Mutating a minibinder against a bacterial KTSC domain protein

The target is a KTSC domain-containing protein from bacteria.

Target sequence: MIRDHVVSSCLRSVGHDAEADVLEIEFVSGAVYRYTAVPRRVHRELLGASSLGGYFNREIRGRYAYRRSA

Starting minibinder: MSERRRRRRIQFRIRLRRVRRLLRQLERVVRHARHHGLLHNPAVAAIINELMDAIYQIIFEEMMLLEEDEEDHEEEREELERLLRRVSRYEN

Co-folded model of the target and the binder:
Amino acid sequence: MIRDHVVSSCLRSVGHDAEADVLEIEFVSGAVYRYTAVPRRVHRELLGASSLGGYFNREIRGRYAYRRSA
Amino acid sequence: MSERRRRRRIQFRIRLRRVRRLLRQLERVVRHARHHGLLHNPAVAAIINELMDAIYQIIFEEMMLLEEDEEDHEEEREELERLLRRVSRYEN
């Protein structure tokens, strides 16, 4: 999965695999998490948010199954 | 075993002190911006969002560490949730 760097104090990079509906988030700490069953719309909305951490808190955290991959 | 637990508690408290310091910074910046009518200024908004993201980063990492730890951390989770509510008040 290809991740693109973002401008954020919270997130370092974000990617989405549309075939698998997997969102992958690298936090600035270096931790990487994979969220499953995440539609492409959520990926686009995250990238367009004024606060990526805020969007993650409201729309992603606690809404999708996830696991740490790194 | 008890040394690992003690180190986690110390690290948790250190990170929460940093969160509280960043929150005070955020609150001062917002108060100043509101007083001067600058809340919608793009440069000021970027500073506010950067502070919020820095706070979110620390809180999210601590929450994930607590979830990976199978011990009961109810008080720590509640403290982090209270801090999340405080920072979220400044979202646009």
């Amino acid at each position: 999965m290809i991740r693109d760097h973002v401008v954020s104090s919270c997130l370092r990079s974000v990617g989405h695999d549309a075939e698998a509906d997997v969102l992958e988030i690298e936090f600035v700490s270096g931790a990487v998490y994979r969220y499953t069953a995440v539609p492409r719309r959520v990926h686009r909305e995250l990238l367009g948010a004024s606060s990526l951490g805020g969007y993650f808190n409201r729309e992603i955290r606690g809404r999708y199954a996830y696991r740490r991959s790194a | 075993m008890s040394e690992r637990r003690r180190r986690r508690r110390i690290q948790f408290r250190i990170r929460l002190r940093r969160v509280r310091r960043l929150l005070r910074q955020l609150e001062r910046v917002v108060r100043h911006a509101r007083h001067h009518g600058l809340l919608h200024n793009p440069a000021v908004a970027a500073i506010i969002n950067e502070l919020m993201d820095a706070i979110y980063q620390i809180i999210f990492e601590e929450m994930m560490l607590l979830e990976e730890d199978e011990e009961d951390h109810e008080e720590e989770r509640e403290e982090l949730e209270r801090l999340l509510r405080r920072v979220s008040r400044y979202e646009n």

All structures and binding effects described here are predicted by computer, and none has been measured in a laboratory.

With E81K, the binder's hold on the target is predicted to loosen relative to the starting design, our first reference. E81, in the binder's third helix, forms a salt bridge with target R61. Lysine reverses the charge, and the mutant cannot be placed on the target with confidence. Putting a positive group opposite an arginine is the likely problem, and E81 stays.

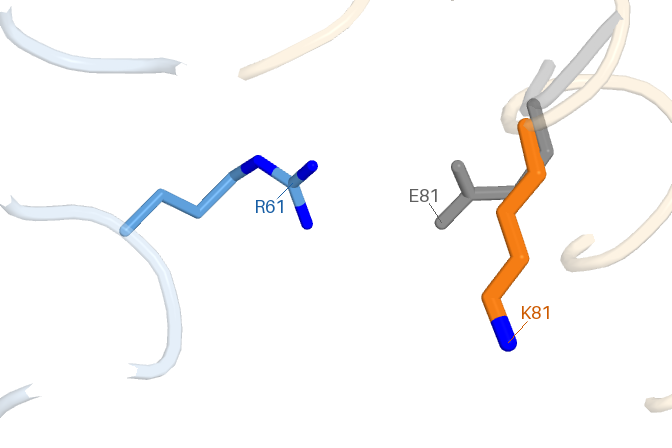
E81K beside target R61, with the old side chain in gray, the new one in orange and the target in blue. Each close-up shows one of several predicted models, with close polar atoms joined by dashes; the discussion ignores those that don't recur across predictions.

Within the binder, the Q57A change greatly increases predicted affinity. Q57, in the second helix, lies against target C10 and V28, whereas alanine touches only C10. Elsewhere, binder E68 gains a hydrogen bond to target Y33, and binder E91 stops packing against target R58. A small, helix-friendly side chain may let the helix settle closer without burying a polar amide. This mutant becomes the reference.

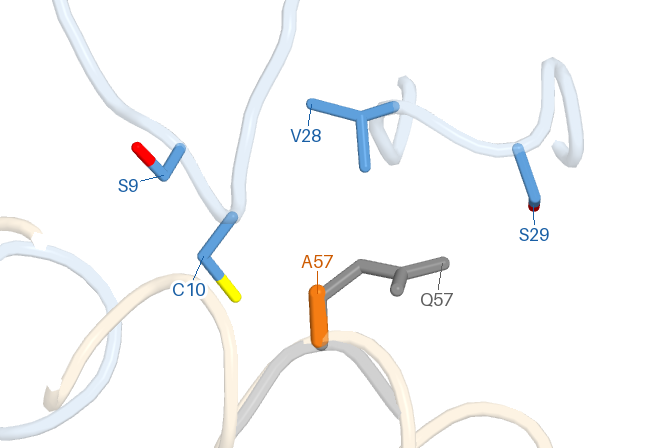
Q57A with target S9, C10, V28 and S29.

The second-helix mutation M64L is predicted to weaken binding sharply. Binder M64 reaches into an aromatic patch made of target F27, Y33 and F56, but leucine meets only Y33. Both side chains are hydrophobic, so the difference probably lies in shape: leucine is shorter and branched, and seems unable to span the patch. The reference keeps methionine.

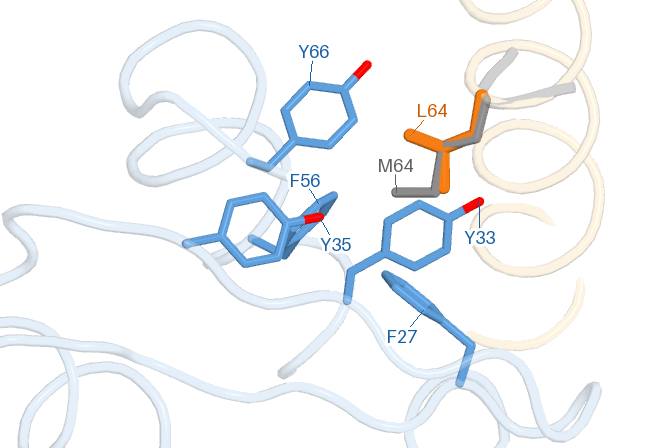
M64L among target F27, Y33, Y35, F56 and Y66.

With N92G, the modelled hold on the target is essentially unchanged. N92, the binder's last residue, only grazes target S50, and glycine makes no lasting contact. Binder M64 also loses touch with target F56, at no evident cost. The terminal side chain appears to contribute little, and the mutation is not kept.

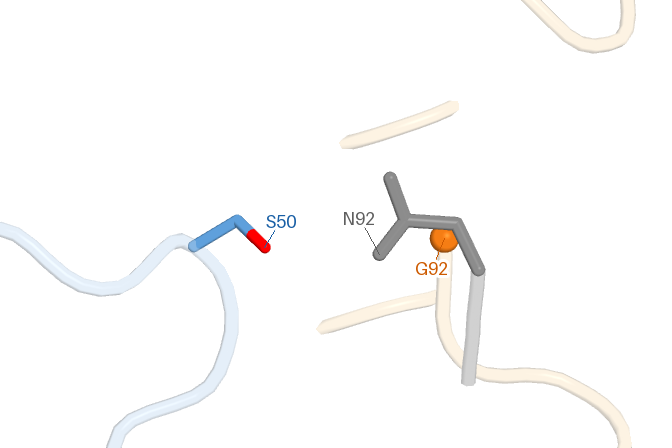
N92G near target S50.

The F60L change decreases the binder's computed affinity. From the second helix, F60 contacts target C10, G53, F56, N57 and R61. Leucine retains only F56 and N57, and renewed packing of binder E91 against target R58 does not make up the difference. The broad ring probably fills this site in a way that a smaller aliphatic group cannot, so F60 remains.

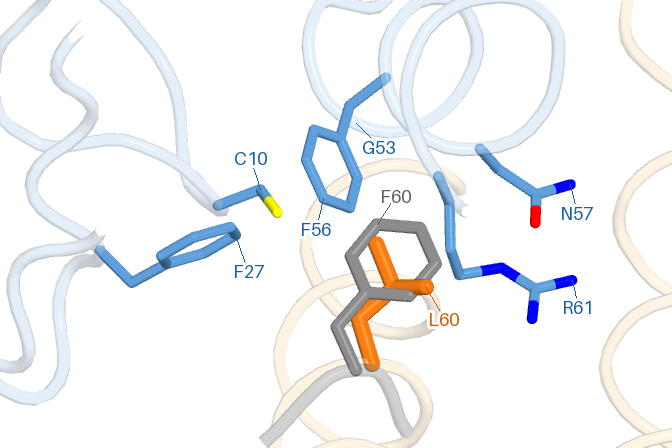
F60L with target C10, F27, G53, F56, N57 and R61.

Y56H, in the binder's second helix, is predicted to weaken binding severely. The tyrosine lies over G53, G54 and N57 of a target helix, where the glycines leave the backbone exposed to a flat ring. Histidine reaches only G53. Binder E68 also loses its hydrogen bond to target Y33, and binder E91 leaves target G54. The smaller, more polar ring seems to cover too little of this surface, and it is discarded.

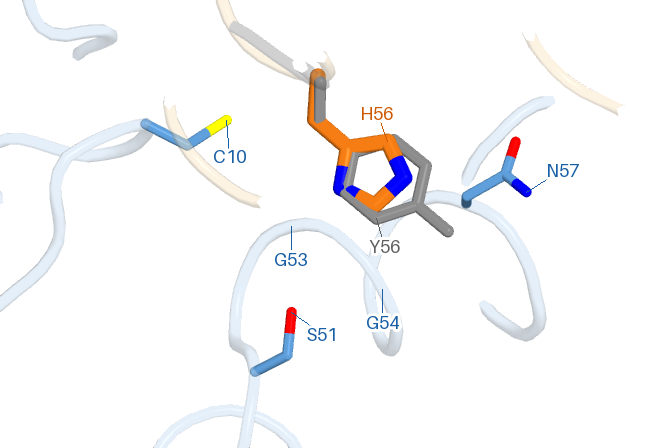
Y56H with target C10, S51, G53, G54 and N57.

With E68D, the predicted grip stays about the same. Near the end of the binder's second helix, E68 hydrogen-bonds to target Y33, while the shorter aspartate forms a salt bridge with target R68. Binder E61 and E91 pick up packing against target S29 and R58 respectively, and binder M64 loses target F56. These exchanges apparently balance out, and the reference is unchanged.

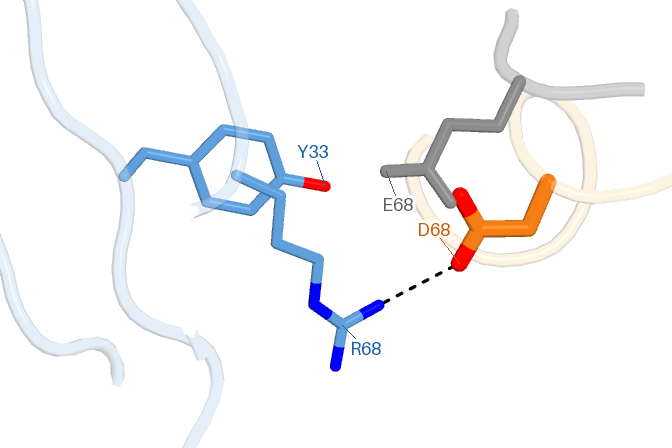
E68D with target Y33 and R68.

Within the binder, D53P causes a large drop in predicted affinity. D53, in the second helix, hydrogen-bonds to target S8 and S51 and to the backbone of G53, while nestling against S9 and C10. No reliable bound arrangement emerges with proline. It removes the carboxylate and is also likely to distort the helix, and this mutant cannot separate the two effects. D53 is retained.

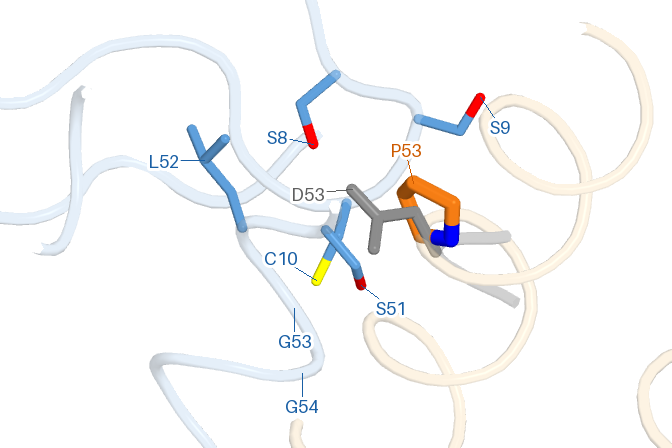
D53P, laid onto the reference's pose, with target S8, S9, C10, S51, L52, G53 and G54.

The third-helix mutation L84G is expected to weaken binding greatly. Binder L84 rests against target N57, and glycine has no side chain to take its place. Binder E68 loses its bond to target Y33, although binder E61 and E91 gain packing against target S29 and R58. Beyond the lost contact, glycine may destabilize the helix and its packing within the binder. Leucine stays.

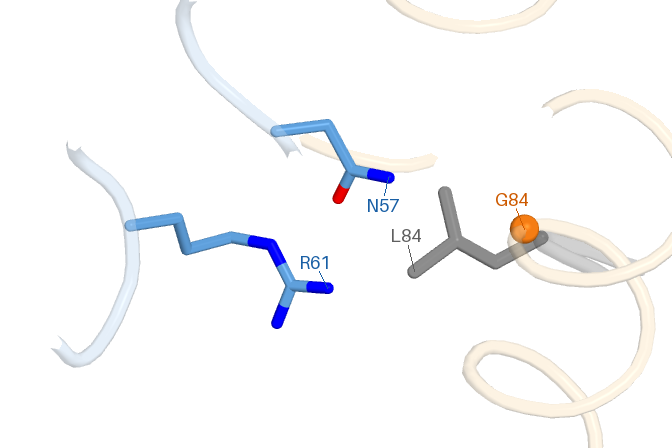
L84G with target N57 and R61.

With L65F, the computed hold is much as before. L65, in the binder's second helix, just brushes target R68, and phenylalanine finds no consistent partner. Extra hydrophobic bulk presumably does little at a position on the margin of the interface. The mutation is not carried forward.

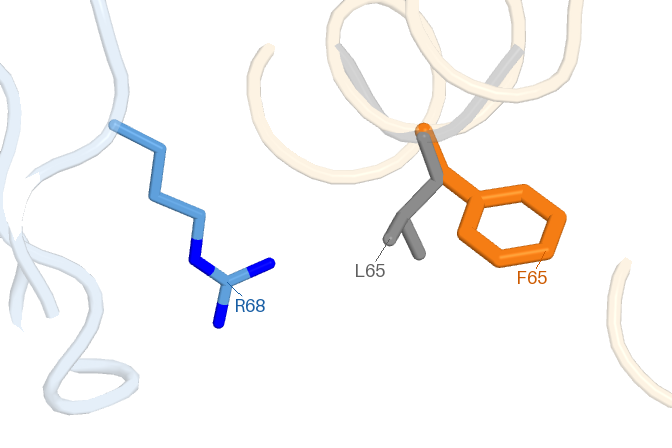
L65F near target R68.

The A45R change increases the binder's predicted affinity. Position 45 lies in the second helix, and neither alanine nor arginine makes a stable contact with the target, so the contacts do not explain the gain. An effect on the binder's own structure or overall charge is possible but unproven. The reference now carries Q57A + A45R.

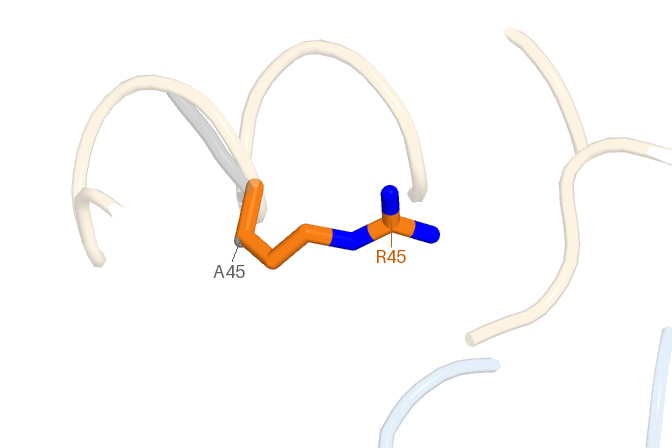
A45R, with no target residue close enough to be drawn.

Y56T in the binder is predicted to weaken binding drastically. Tyrosine covers target G53, G54 and N57, whereas the threonine mutant has no dependable placement on the target. Threonine is short and branches next to the backbone, so it probably cannot reach that surface, and it is less suited to a helix. The reference keeps Y56.

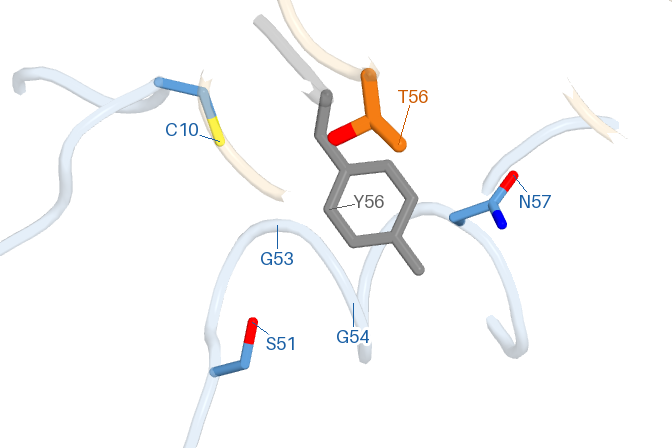
Y56T with target C10, S51, G53, G54 and N57.

With F60I, the modelled hold loosens greatly. Of the phenylalanine's partners, target C10, G53, F56, N57 and R61, isoleucine keeps only F56, while adding F27. Binder M63 also loses its packing against target R61. Taken with F60L, this suggests that the site needs the breadth of a ring as well as hydrophobicity. The mutation is dropped.

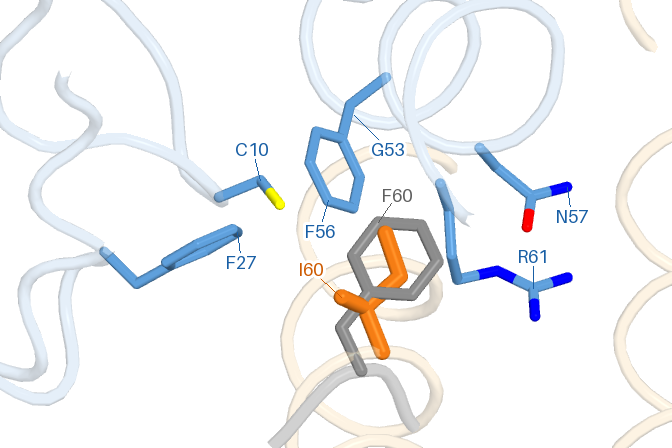
F60I with target C10, F27, G53, F56, N57 and R61.

Within the binder, the Y56K change steeply decreases expected affinity. The tyrosine's packing against target G53, G54 and N57 gives way to an uncertain complex with no contacts that can be trusted. Lysine has length, but a thin, flexible chain with a charged tip is probably a poor substitute for a flat face. The reference stands.

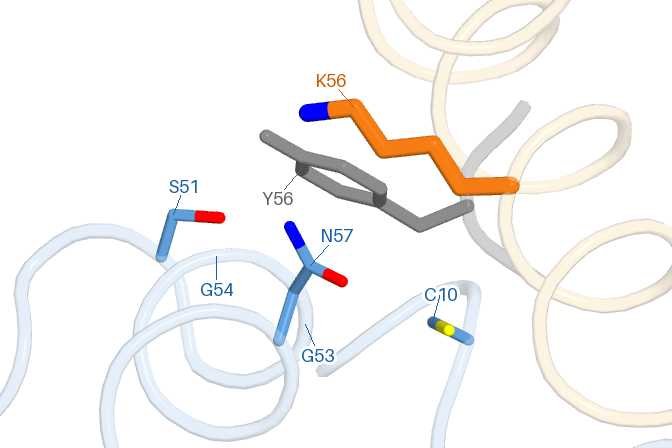
Y56K with target C10, S51, G53, G54 and N57.

The second-helix mutation N49Q is predicted to weaken binding. Binder N49 hydrogen-bonds to the backbone of target S50, whereas the longer glutamine bonds to and packs against S51. Binder D53 loses its hydrogen bonds to target S8, S51 and the G53 backbone. Binder F60, E61 and M64 gain contacts with target F27, S29 and Y66 respectively, but these do not compensate. Glutamine seems to compete for the site that D53 uses, so N49 stays.

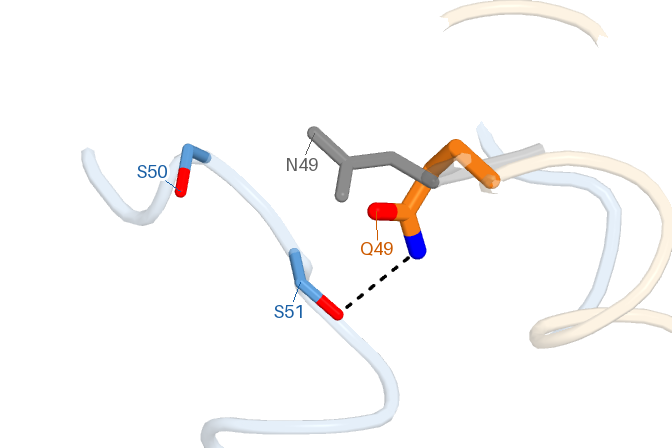
N49Q with target S50 and S51.

With Y56R, the binder's predicted hold loosens markedly. Arginine still lies over target G53 and G54 and adds a hydrogen bond to S51, but it gives up the tyrosine's contact with N57. Binder D53 loses its bonds to target S8 and the G53 backbone. As with N49Q, a new bond to target S51 coincides with damage to the D53 network, which appears to be worth more. The mutant is set aside.

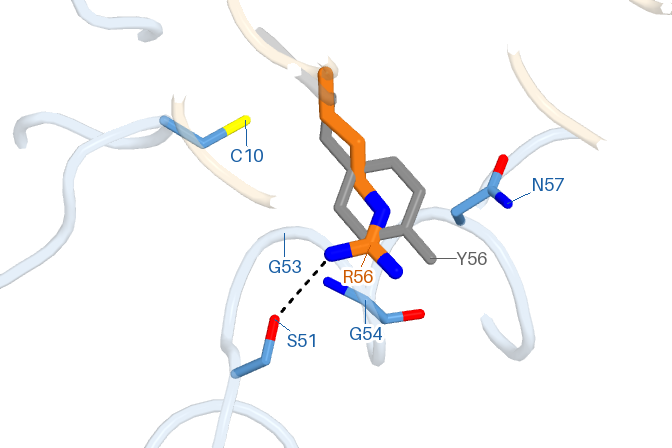
Y56R with target C10, S51, G53, G54 and N57.

The Y56Q change greatly decreases the binder's computed affinity. Without the tyrosine over target G53, G54 and N57, the binder's position is again unresolved. Glutamine is uncharged and comfortable in a helix, so neither charge nor helix stability readily explains all the losses at this position. The common factor seems to be removal of the large aromatic ring, and Y56 is kept.

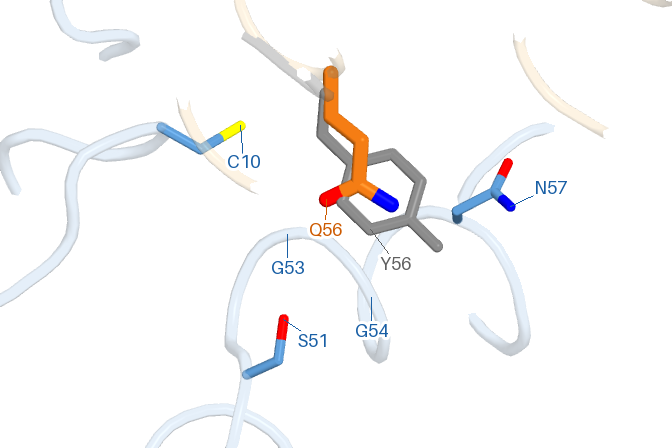
Y56Q with target C10, S51, G53, G54 and N57.

M64F, in the binder's second helix, is predicted to strengthen binding. Methionine contacts target F27, Y33 and F56. Phenylalanine keeps F27 and Y33 and trades F56 for Y66, while binder N49 gains packing against target S50. Together with M64L, this suggests that the aromatic patch rewards a hydrophobic side chain with enough reach, and that a ring suits it especially well. This mutant is the new reference.

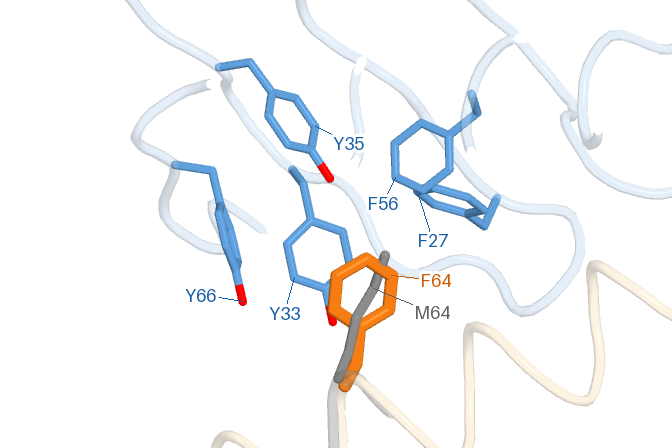
M64F among target F27, Y33, Y35, F56 and Y66.

With E3P, the predicted hold is more or less unchanged. Position 3 lies at the start of the binder's first helix, and neither residue keeps contact with the target. Proline is often tolerated in the first turn of a helix, which may explain the contrast with D53P. The mutation is not adopted.

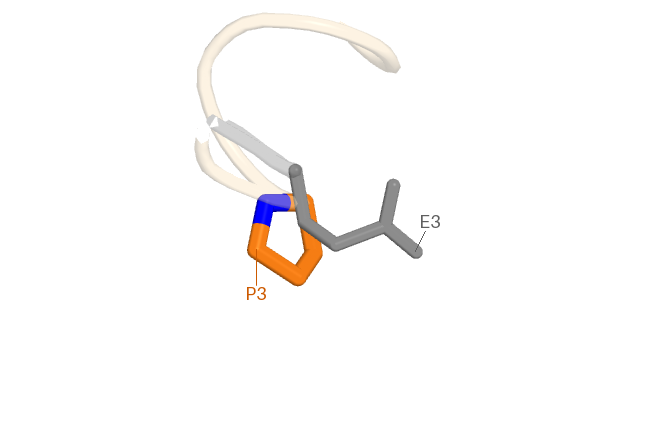
E3P, with no target residue near enough to be drawn.

The best design overall is A45R + Q57A + M64F. It is predicted to bind far better than the starting design, and its interface is modelled with confidence.

Final minibinder: MSERRRRRRIQFRIRLRRVRRLLRQLERVVRHARHHGLLHNPAVRAIINELMDAIYAIIFEEMFLLEEDEEDHEEEREELERLLRRVSRYEN

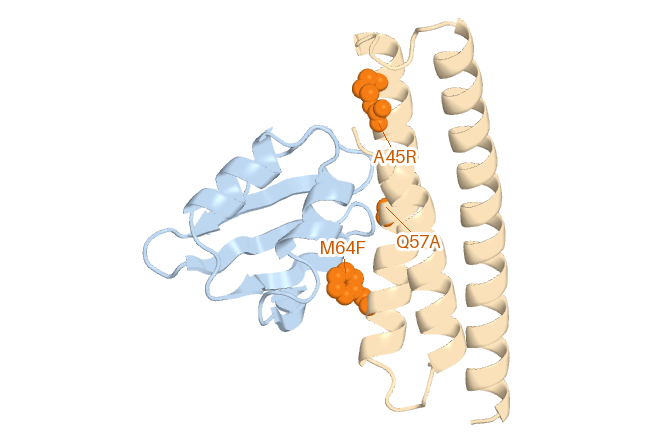
The final complex, with the target in pale blue, the binder in pale orange and the side chains that differ from the start as orange spheres.

For this target, the predictions favor a binder helix that presents large aromatic side chains at positions 56, 60 and 64. Tyrosine at 56 covers target G53, G54 and N57, phenylalanine at 60 fills the site bounded by target C10, F56 and R61, and phenylalanine at 64 meets target F27, Y33 and Y66. Position 57, against target C10, is best kept small, with alanine preferred to glutamine.

Around that core, they favor aspartate at binder position 53 to bond with target S8, S51 and the G53 backbone, and asparagine at 49 to meet target S50. In the third helix, glutamate at 81 pairs with target R61 and leucine at 84 rests on target N57. Binder position 68 accepts either acidic residue, and arginine at 45 helps for reasons the contacts do not reveal. Binder M63, E67 and E91 also contact the target but are untested, while the changes tried at 3, 65 and 92 make little difference.

The predictions argue against smaller or non-aromatic replacements at binder positions 56 and 60, leucine at 64, a positive charge at 81, proline at 53 and glycine at 84. They also disfavor side chains that win a hydrogen bond to target S51 at the expense of those made by binder D53.